Interviewer: The target is a YCII-related domain-containing protein from Pleosporomycetidae: MASTSAAPLQEWLVIVPDHSGVLHKRLAARPKHLEGLKADRDDMWLWGGAMLEEPIKEGDTNPPKMAGSACLIGAKTREEVVEKLKNDVYVKEGVWNLDEVKIIPFKSALRKAL

The starting binder is an antibody Fv, numbered sequentially along each chain: VH: QVQLQESGPGLVKPSETLSLTCTVSGFSGSFYYDHWVRQAPGKGLEWLGVIIFDFGRVYNTPFTSRLTISVDTSKNQFSLKLSSVTAADTAVYYCARGESFFPEHWGQGTLVTVSS VL: EIVLTQSPDFQSVTPKEKVTITCRASQSVGDYLHWYQQKPDQSPKLLIKHADELESGIPSRFSGSGSGTDFTLTINSLEAEDAATYYCQQFYDLPLTFGQGTKLEIK

Where do they meet?

Designer: Mainly along the target's helical stretch from H24 to K38 and its loop from T61 to M66. Heavy F31 lies against target P31, L34 and E35, heavy Y33 hydrogen-bonds to the backbone of target L27, and CDR-H2 reaches the loop. The light chain covers the region around target H24. None of these binders has been made or assayed, so every structure and outcome is a computed prediction.

Interviewer: I'm tempted to drop the variant with heavy F31K, F55I and Y59Q plus light Y92H. Would I miss a better binder?

Designer: No, predicted binding declines. In the template, our best design so far, heavy F31 covers the helix and heavy F55 nestles among target A50, L52, I56, P64 and M66. The variant has no reliable docking arrangement, so I can't trace the loss to one substitution.

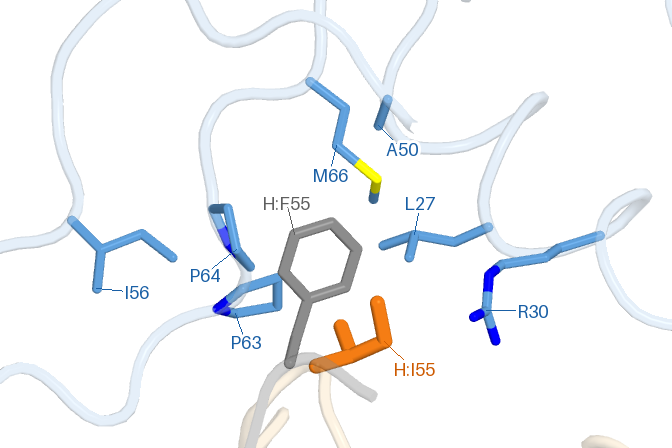
Heavy F55I near target I56, P64 and M66, with the old side chain gray, the new one orange and target residues blue. Here and below, any dashes link polar atoms that lie close in one sampled model; only those that persist from model to model count as bonds in the text.

Interviewer: What do heavy F31I, V58L and E99G with light Y92N do to affinity?

Designer: They lower it sharply in the prediction, leaving the binder's placement uncertain. Isoleucine may not reproduce the broad contact of heavy F31 with the helix. Heavy E99 only grazes target A28 and P31, though glycine could loosen CDR-H3.

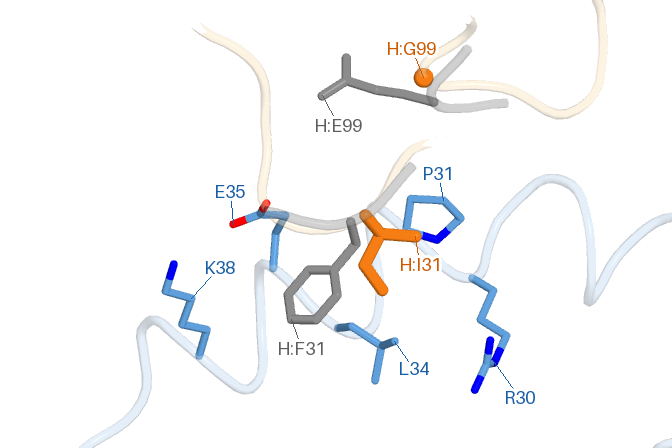
Heavy F31I and E99G, overlaid on the template's pose, near target P31, L34 and E35.

Interviewer: Imagine the template with only heavy S30D, F55E and V58F plus light Y32L. How does it compare?

Designer: Its computed affinity is far lower, with no dependable pose. Glutamate at heavy 55 would put a charge against a largely hydrophobic patch, which is plausibly costly. The other substitutions also alter contact residues, including heavy S30, which hydrogen-bonds to target K38.

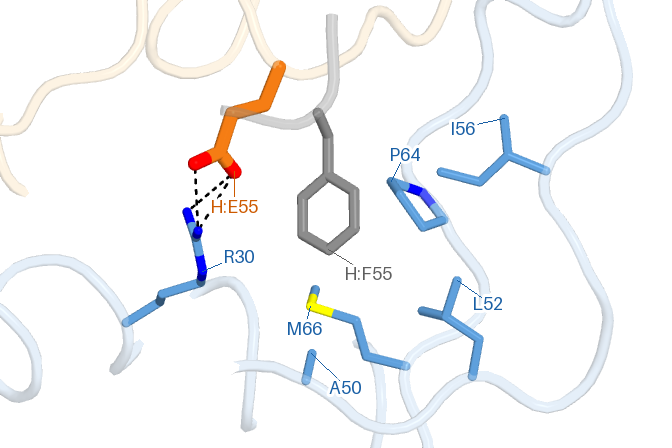
Heavy F55E near target L52, I56, P64 and M66.

Interviewer: Do heavy F31I and F55I with light Y92L and L94Y improve binding?

Designer: No, predicted binding is much worse. In the template, light Y92 rests on target H24 and light L94 on target P63, so both chains change at helix and loop together. The new contacts are too uncertain to interpret.

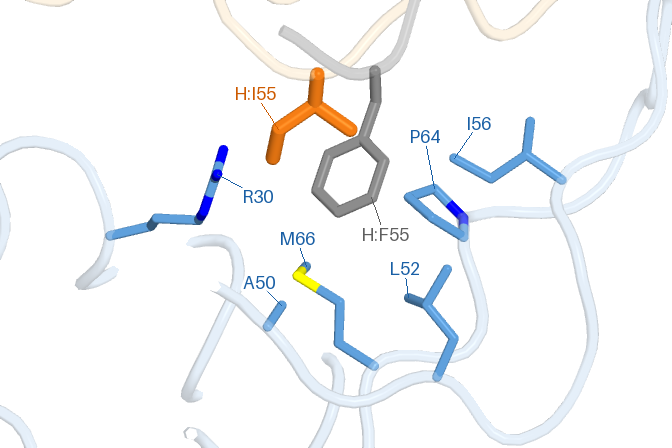
Heavy F55I, superimposed on the template's pose, near target L52, I56 and M66.

Interviewer: Would I lose anything by skipping heavy G29D, F55E, V58L and F101W?

Designer: No, modelled binding falls steeply, and no clear pose emerges. Heavy 55 again takes a charge, while tryptophan adds bulk where heavy F101 meets target L27. Either could contribute.

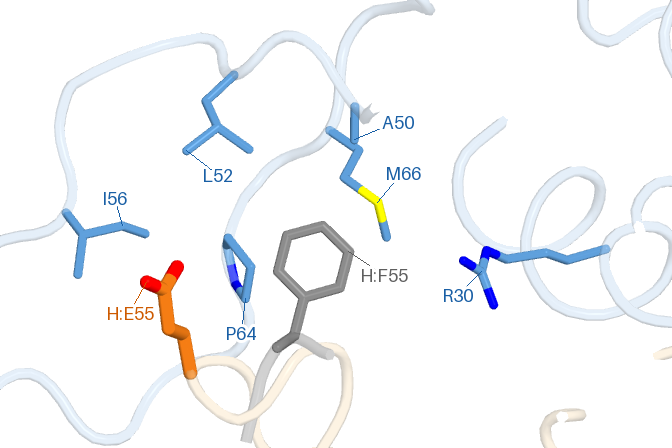
Heavy F55E beside target R30, I56, P64 and M66.

Interviewer: What happens to affinity with heavy F31M and light Y92N?

Designer: It is predicted to drop a long way, without a trustworthy pose. Methionine is hydrophobic but flexible, and may be a poor substitute for a flat ring against target P31 and L34. Light 92 also loses the ring that touches target H24, so the effects can't be separated.

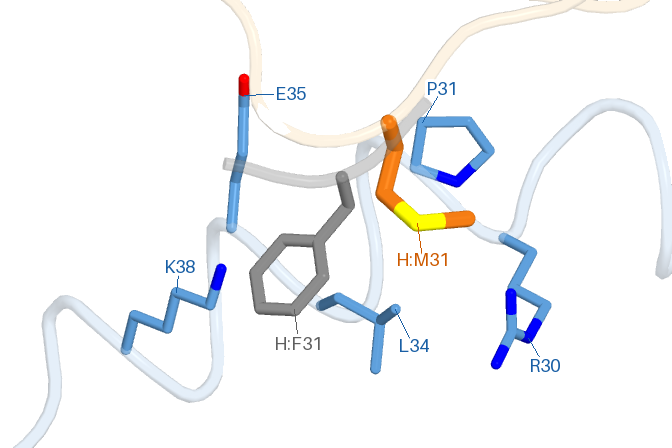
Heavy F31M near target P31, L34 and E35.

Interviewer: Suppose the only differences are heavy G29N and F31I plus light Y32W. Where does affinity stand?

Designer: Far below the template's, by prediction. Heavy F31 is replaced again, and tryptophan might crowd the place where light Y32 meets target H24, K25 and A28. With the pose unresolved, that remains conjecture.

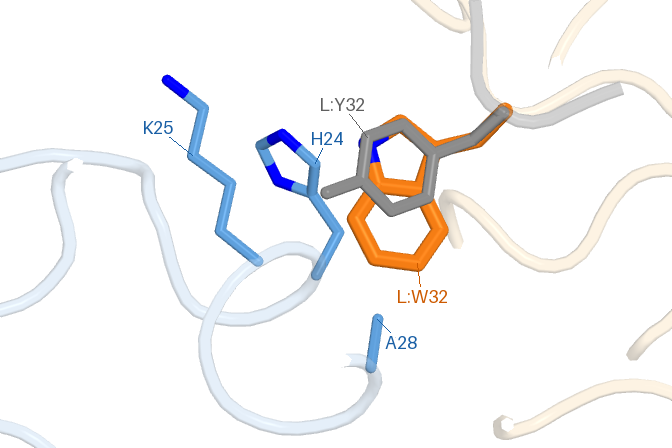
Light Y32W, overlaid on the template's pose, beside target H24, K25 and A28.

Interviewer: Does heavy F53H with light G30E improve binding?

Designer: Yes, predicted binding improves, and both enter the template. Heavy 53 trades packing against target R30 and L34 for a hydrogen bond from its backbone to that arginine. Light 30, previously without a stable contact, now touches and hydrogen-bonds to target H24. Heavy S100 also gains a bond to the backbone of target A28. Glutamate plausibly suits the area around target H24 and K25, but the gain belongs to the pair.

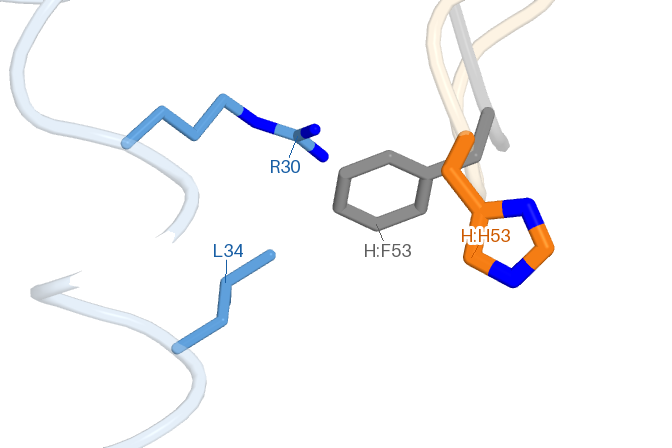
Heavy F53H beside target R30 and L34.

Interviewer: I'm inclined to leave out heavy S30Y, F55Y, Y59M and F101M. Would I overlook something better?

Designer: No, computed binding is much weaker. Heavy 30 loses its hydrogen bond to target K38. Tyrosine at heavy 55 bonds to the backbone of target P64 but leaves target L52 and I56, and the light chain loses packing against target K25 and P63. The new bond apparently doesn't compensate.

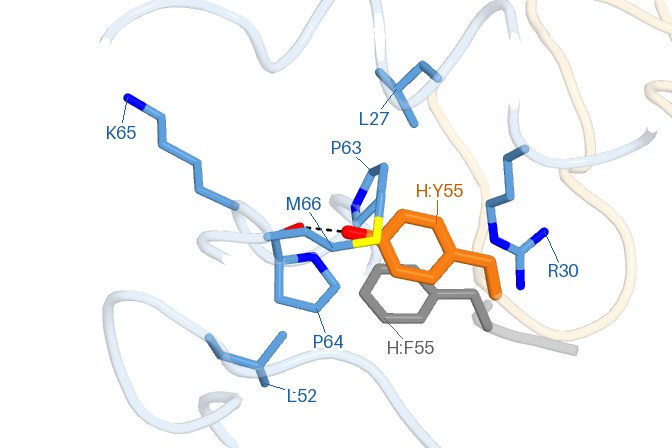
Heavy F55Y near target R30, P63, P64 and M66.

Interviewer: What do heavy F55I, E99L and F102D do to affinity?

Designer: They raise predicted affinity, and all three are carried forward. Heavy I55 keeps target P64 and M66, exchanging target L52 and I56 for R30. Heavy R57 gains a backbone-to-backbone bond with target T61, and heavy F101 reaches target H24. Light Y32 leaves target H24 and K25 and bonds to target E93.

Heavy 99 still only skims the target and heavy 102 has no consistent contact, so their effects may be indirect. Heavy F55I also appears in two losing variants, which shows why a losing combination doesn't condemn each member.

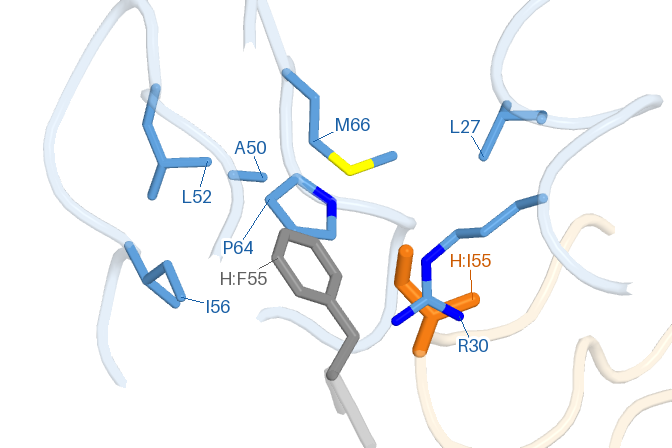
Heavy F55I near target R30, P64 and M66.

Interviewer: Imagine this template with heavy V58I and light A51T, E55L and Y92G. How does it compare?

Designer: Its modelled affinity is far higher, and it becomes the template. Light 92 gives up its ring and now bonds to target H24 through its backbone. Light Y32 regains target K25 and light F91 meets target A28, perhaps because less bulk lets the light chain settle closer.

Heavy 58 stays against target P63, while light 51 and 55 make no lasting contact. Heavy S30 and F31 lose backbone bonds to target E35, so some contacts are sacrificed, and no single substitution can take the credit.

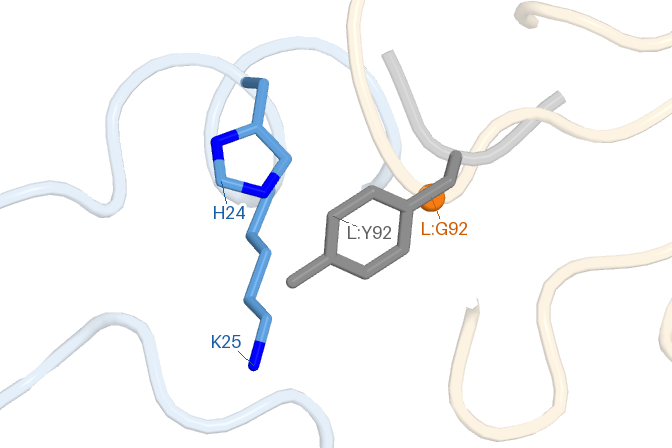
Light Y92G beside target H24 and K25.

Interviewer: Do heavy Y33V and G56M with light H50R improve binding?

Designer: No, it is predicted to be far worse. Valine loses heavy Y33's bond to the backbone of target L27 and its packing against target L27 and P31. Heavy R57 also lets go of target T61. Heavy M56 reaches target L27, P63 and M66, and light R50 forms a salt bridge with target E93, but the losses seem to dominate.

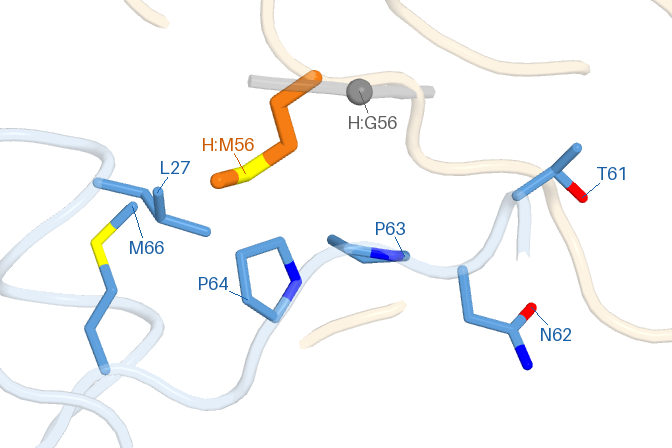
Heavy G56M near target L27, T61, P63 and M66.

Interviewer: If I drop heavy I55D, I58D and F101Y, do I miss a better binder?

Designer: No, expected binding declines severely, and the variant can't be placed reliably. Heavy I55 lies against target R30, P63 and M66, and heavy I58 against the same proline. Burying aspartates there probably costs more than the nearby arginine repays.

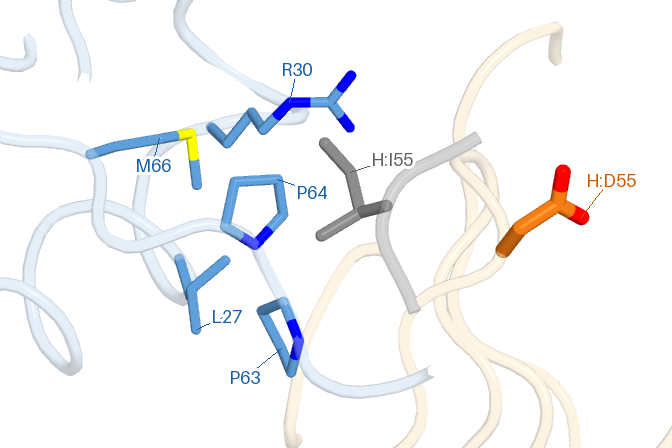
Heavy I55D, superimposed on the template's pose, near target R30, P63 and M66.

Interviewer: What do heavy L99Y and light H50K do to affinity?

Designer: Nothing meaningful; predicted affinity holds steady, and the template stays. Heavy 99 brushes target P31 either way. Light 50 goes from a marginal contact to a salt bridge with target E93, whose benefit may be offset by stripping water from the charges.

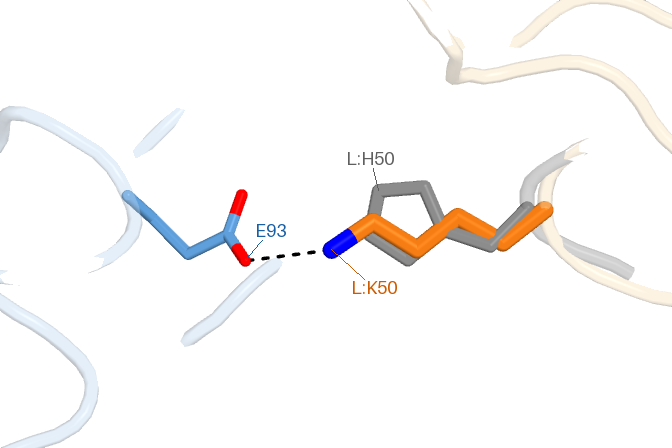
Light H50K beside target E93.

Interviewer: Picture the template with just heavy Y33A, I52Y and R57L. How does its affinity compare?

Designer: It is computed to be much lower. Heavy L57 preserves the backbone bond and packing with target T61, and heavy 52 remains peripheral. Alanine at heavy 33 loses the tyrosine's hold on target L27 and P31, making it the likeliest cause, though heavy S100 also shifts its bond from target A28 to L27.

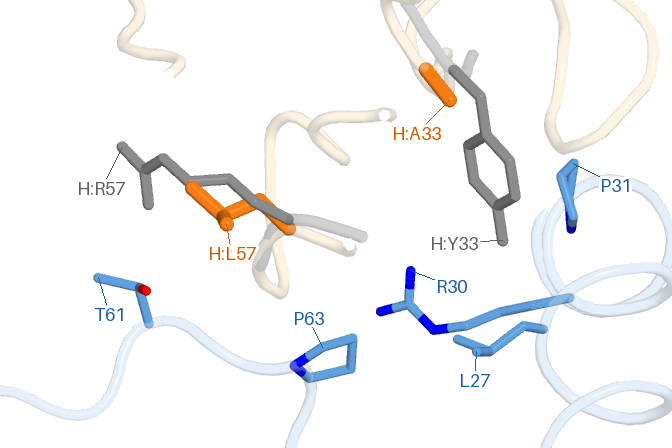
Heavy R57L and Y33A near target L27, P31 and T61.

Interviewer: Do heavy L99Y and S100E with light D93N improve binding?

Designer: No, modelled binding worsens greatly. Heavy 100 exchanges its bond to the backbone of target A28 for a salt bridge with target K32. The other two positions hardly touch the target before or after, suggesting that a small hydroxyl fits heavy 100 better than a long, charged side chain.

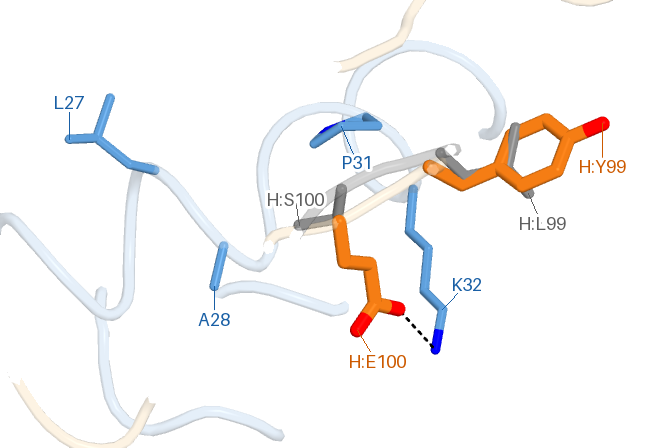
Heavy S100E and L99Y near target A28, P31 and K32.

Interviewer: Would omitting heavy S30D, Y33W, R57L and F101Y cost me a better binder?

Designer: No, predicted binding falls sharply. Heavy D30 turns a hydrogen bond with target K38 into a salt bridge. However, heavy W33 only leans on target L27, losing the backbone bond and target P31, and heavy Y101 loses target L27. An aromatic ring alone seems insufficient at heavy 33.

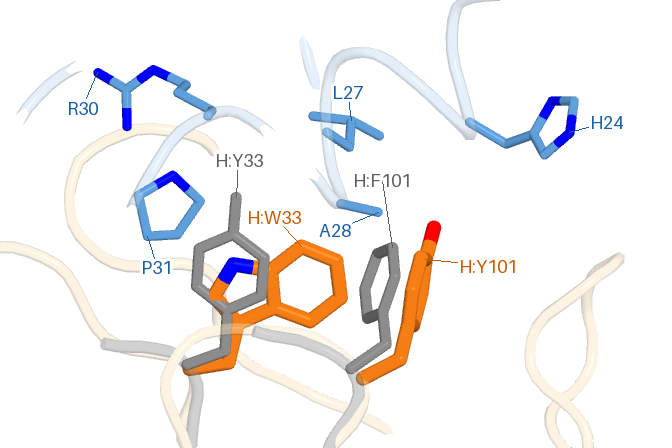
Heavy Y33W and F101Y near target L27, A28 and P31.

Interviewer: How do heavy F31A and S100T with light Y32S affect affinity?

Designer: They greatly reduce it in the prediction. Heavy A31 retains target P31 but loses L34 and E35, while light S32 no longer reaches target K25 or E93. Heavy T100 keeps the bond to target A28 and adds packing, so the missing rings are the more plausible explanation.

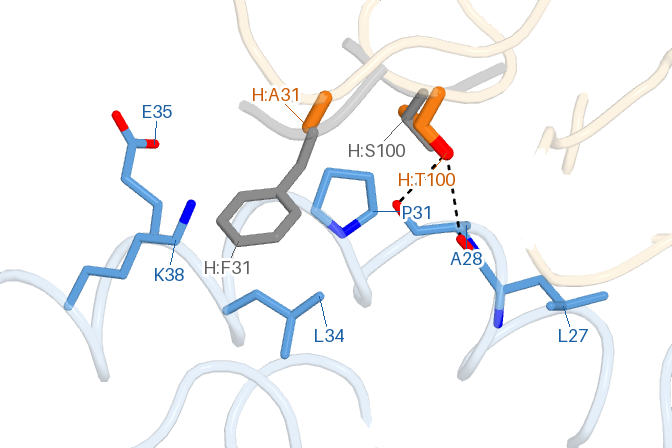
Heavy S100T and F31A near target A28, P31, L34 and E35.

Interviewer: Which design comes out best overall?

Designer: The one carrying heavy F53H, F55I, V58I, E99L and F102D with light G30E, A51T, E55L and Y92G. It is predicted to bind far better than the start, with a confidently modelled interface: VH: QVQLQESGPGLVKPSETLSLTCTVSGFSGSFYYDHWVRQAPGKGLEWLGVIIHDIGRIYNTPFTSRLTISVDTSKNQFSLKLSSVTAADTAVYYCARGLSFDPEHWGQGTLVTVSS VL: EIVLTQSPDFQSVTPKEKVTITCRASQSVEDYLHWYQQKPDQSPKLLIKHTDELLSGIPSRFSGSGSGTDFTLTINSLEAEDAATYYCQQFGDLPLTFGQGTKLEIK

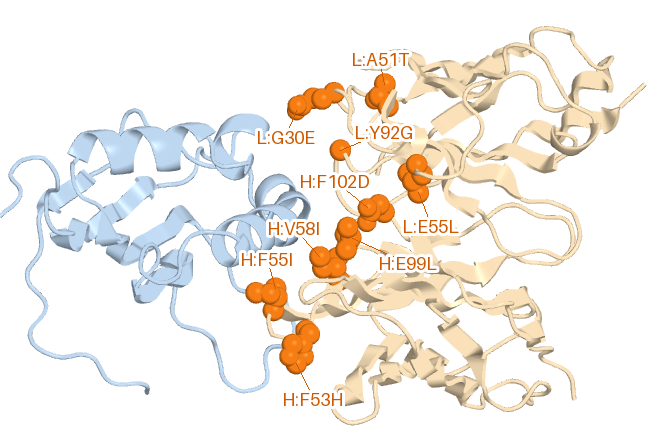
The final complex, with the target pale blue, the binder pale orange and side chains that differ from the start as orange spheres.

Interviewer: So what does this target want from a binder?

Designer: Along the helix, the predictions favor phenylalanine at heavy 31 and 101, tyrosine at heavy 33 for both ring and hydroxyl, and small hydroxyl side chains at heavy 30 and 100. At the loop, they favor hydrophobic isoleucines at heavy 55 and 58, with the backbone of heavy 57 bonding to target T61. On the light chain, they favor E30 pairing with target K25, Y32 spanning target K25 and E93, and glycine at 92 offering its backbone to target H24.

They argue against acidic residues facing the loop, removing the rings at heavy 31, heavy 33 or light 32, and trading backbone hydrogen bonds for salt bridges. Because every variant combines substitutions, each of these preferences is an inference.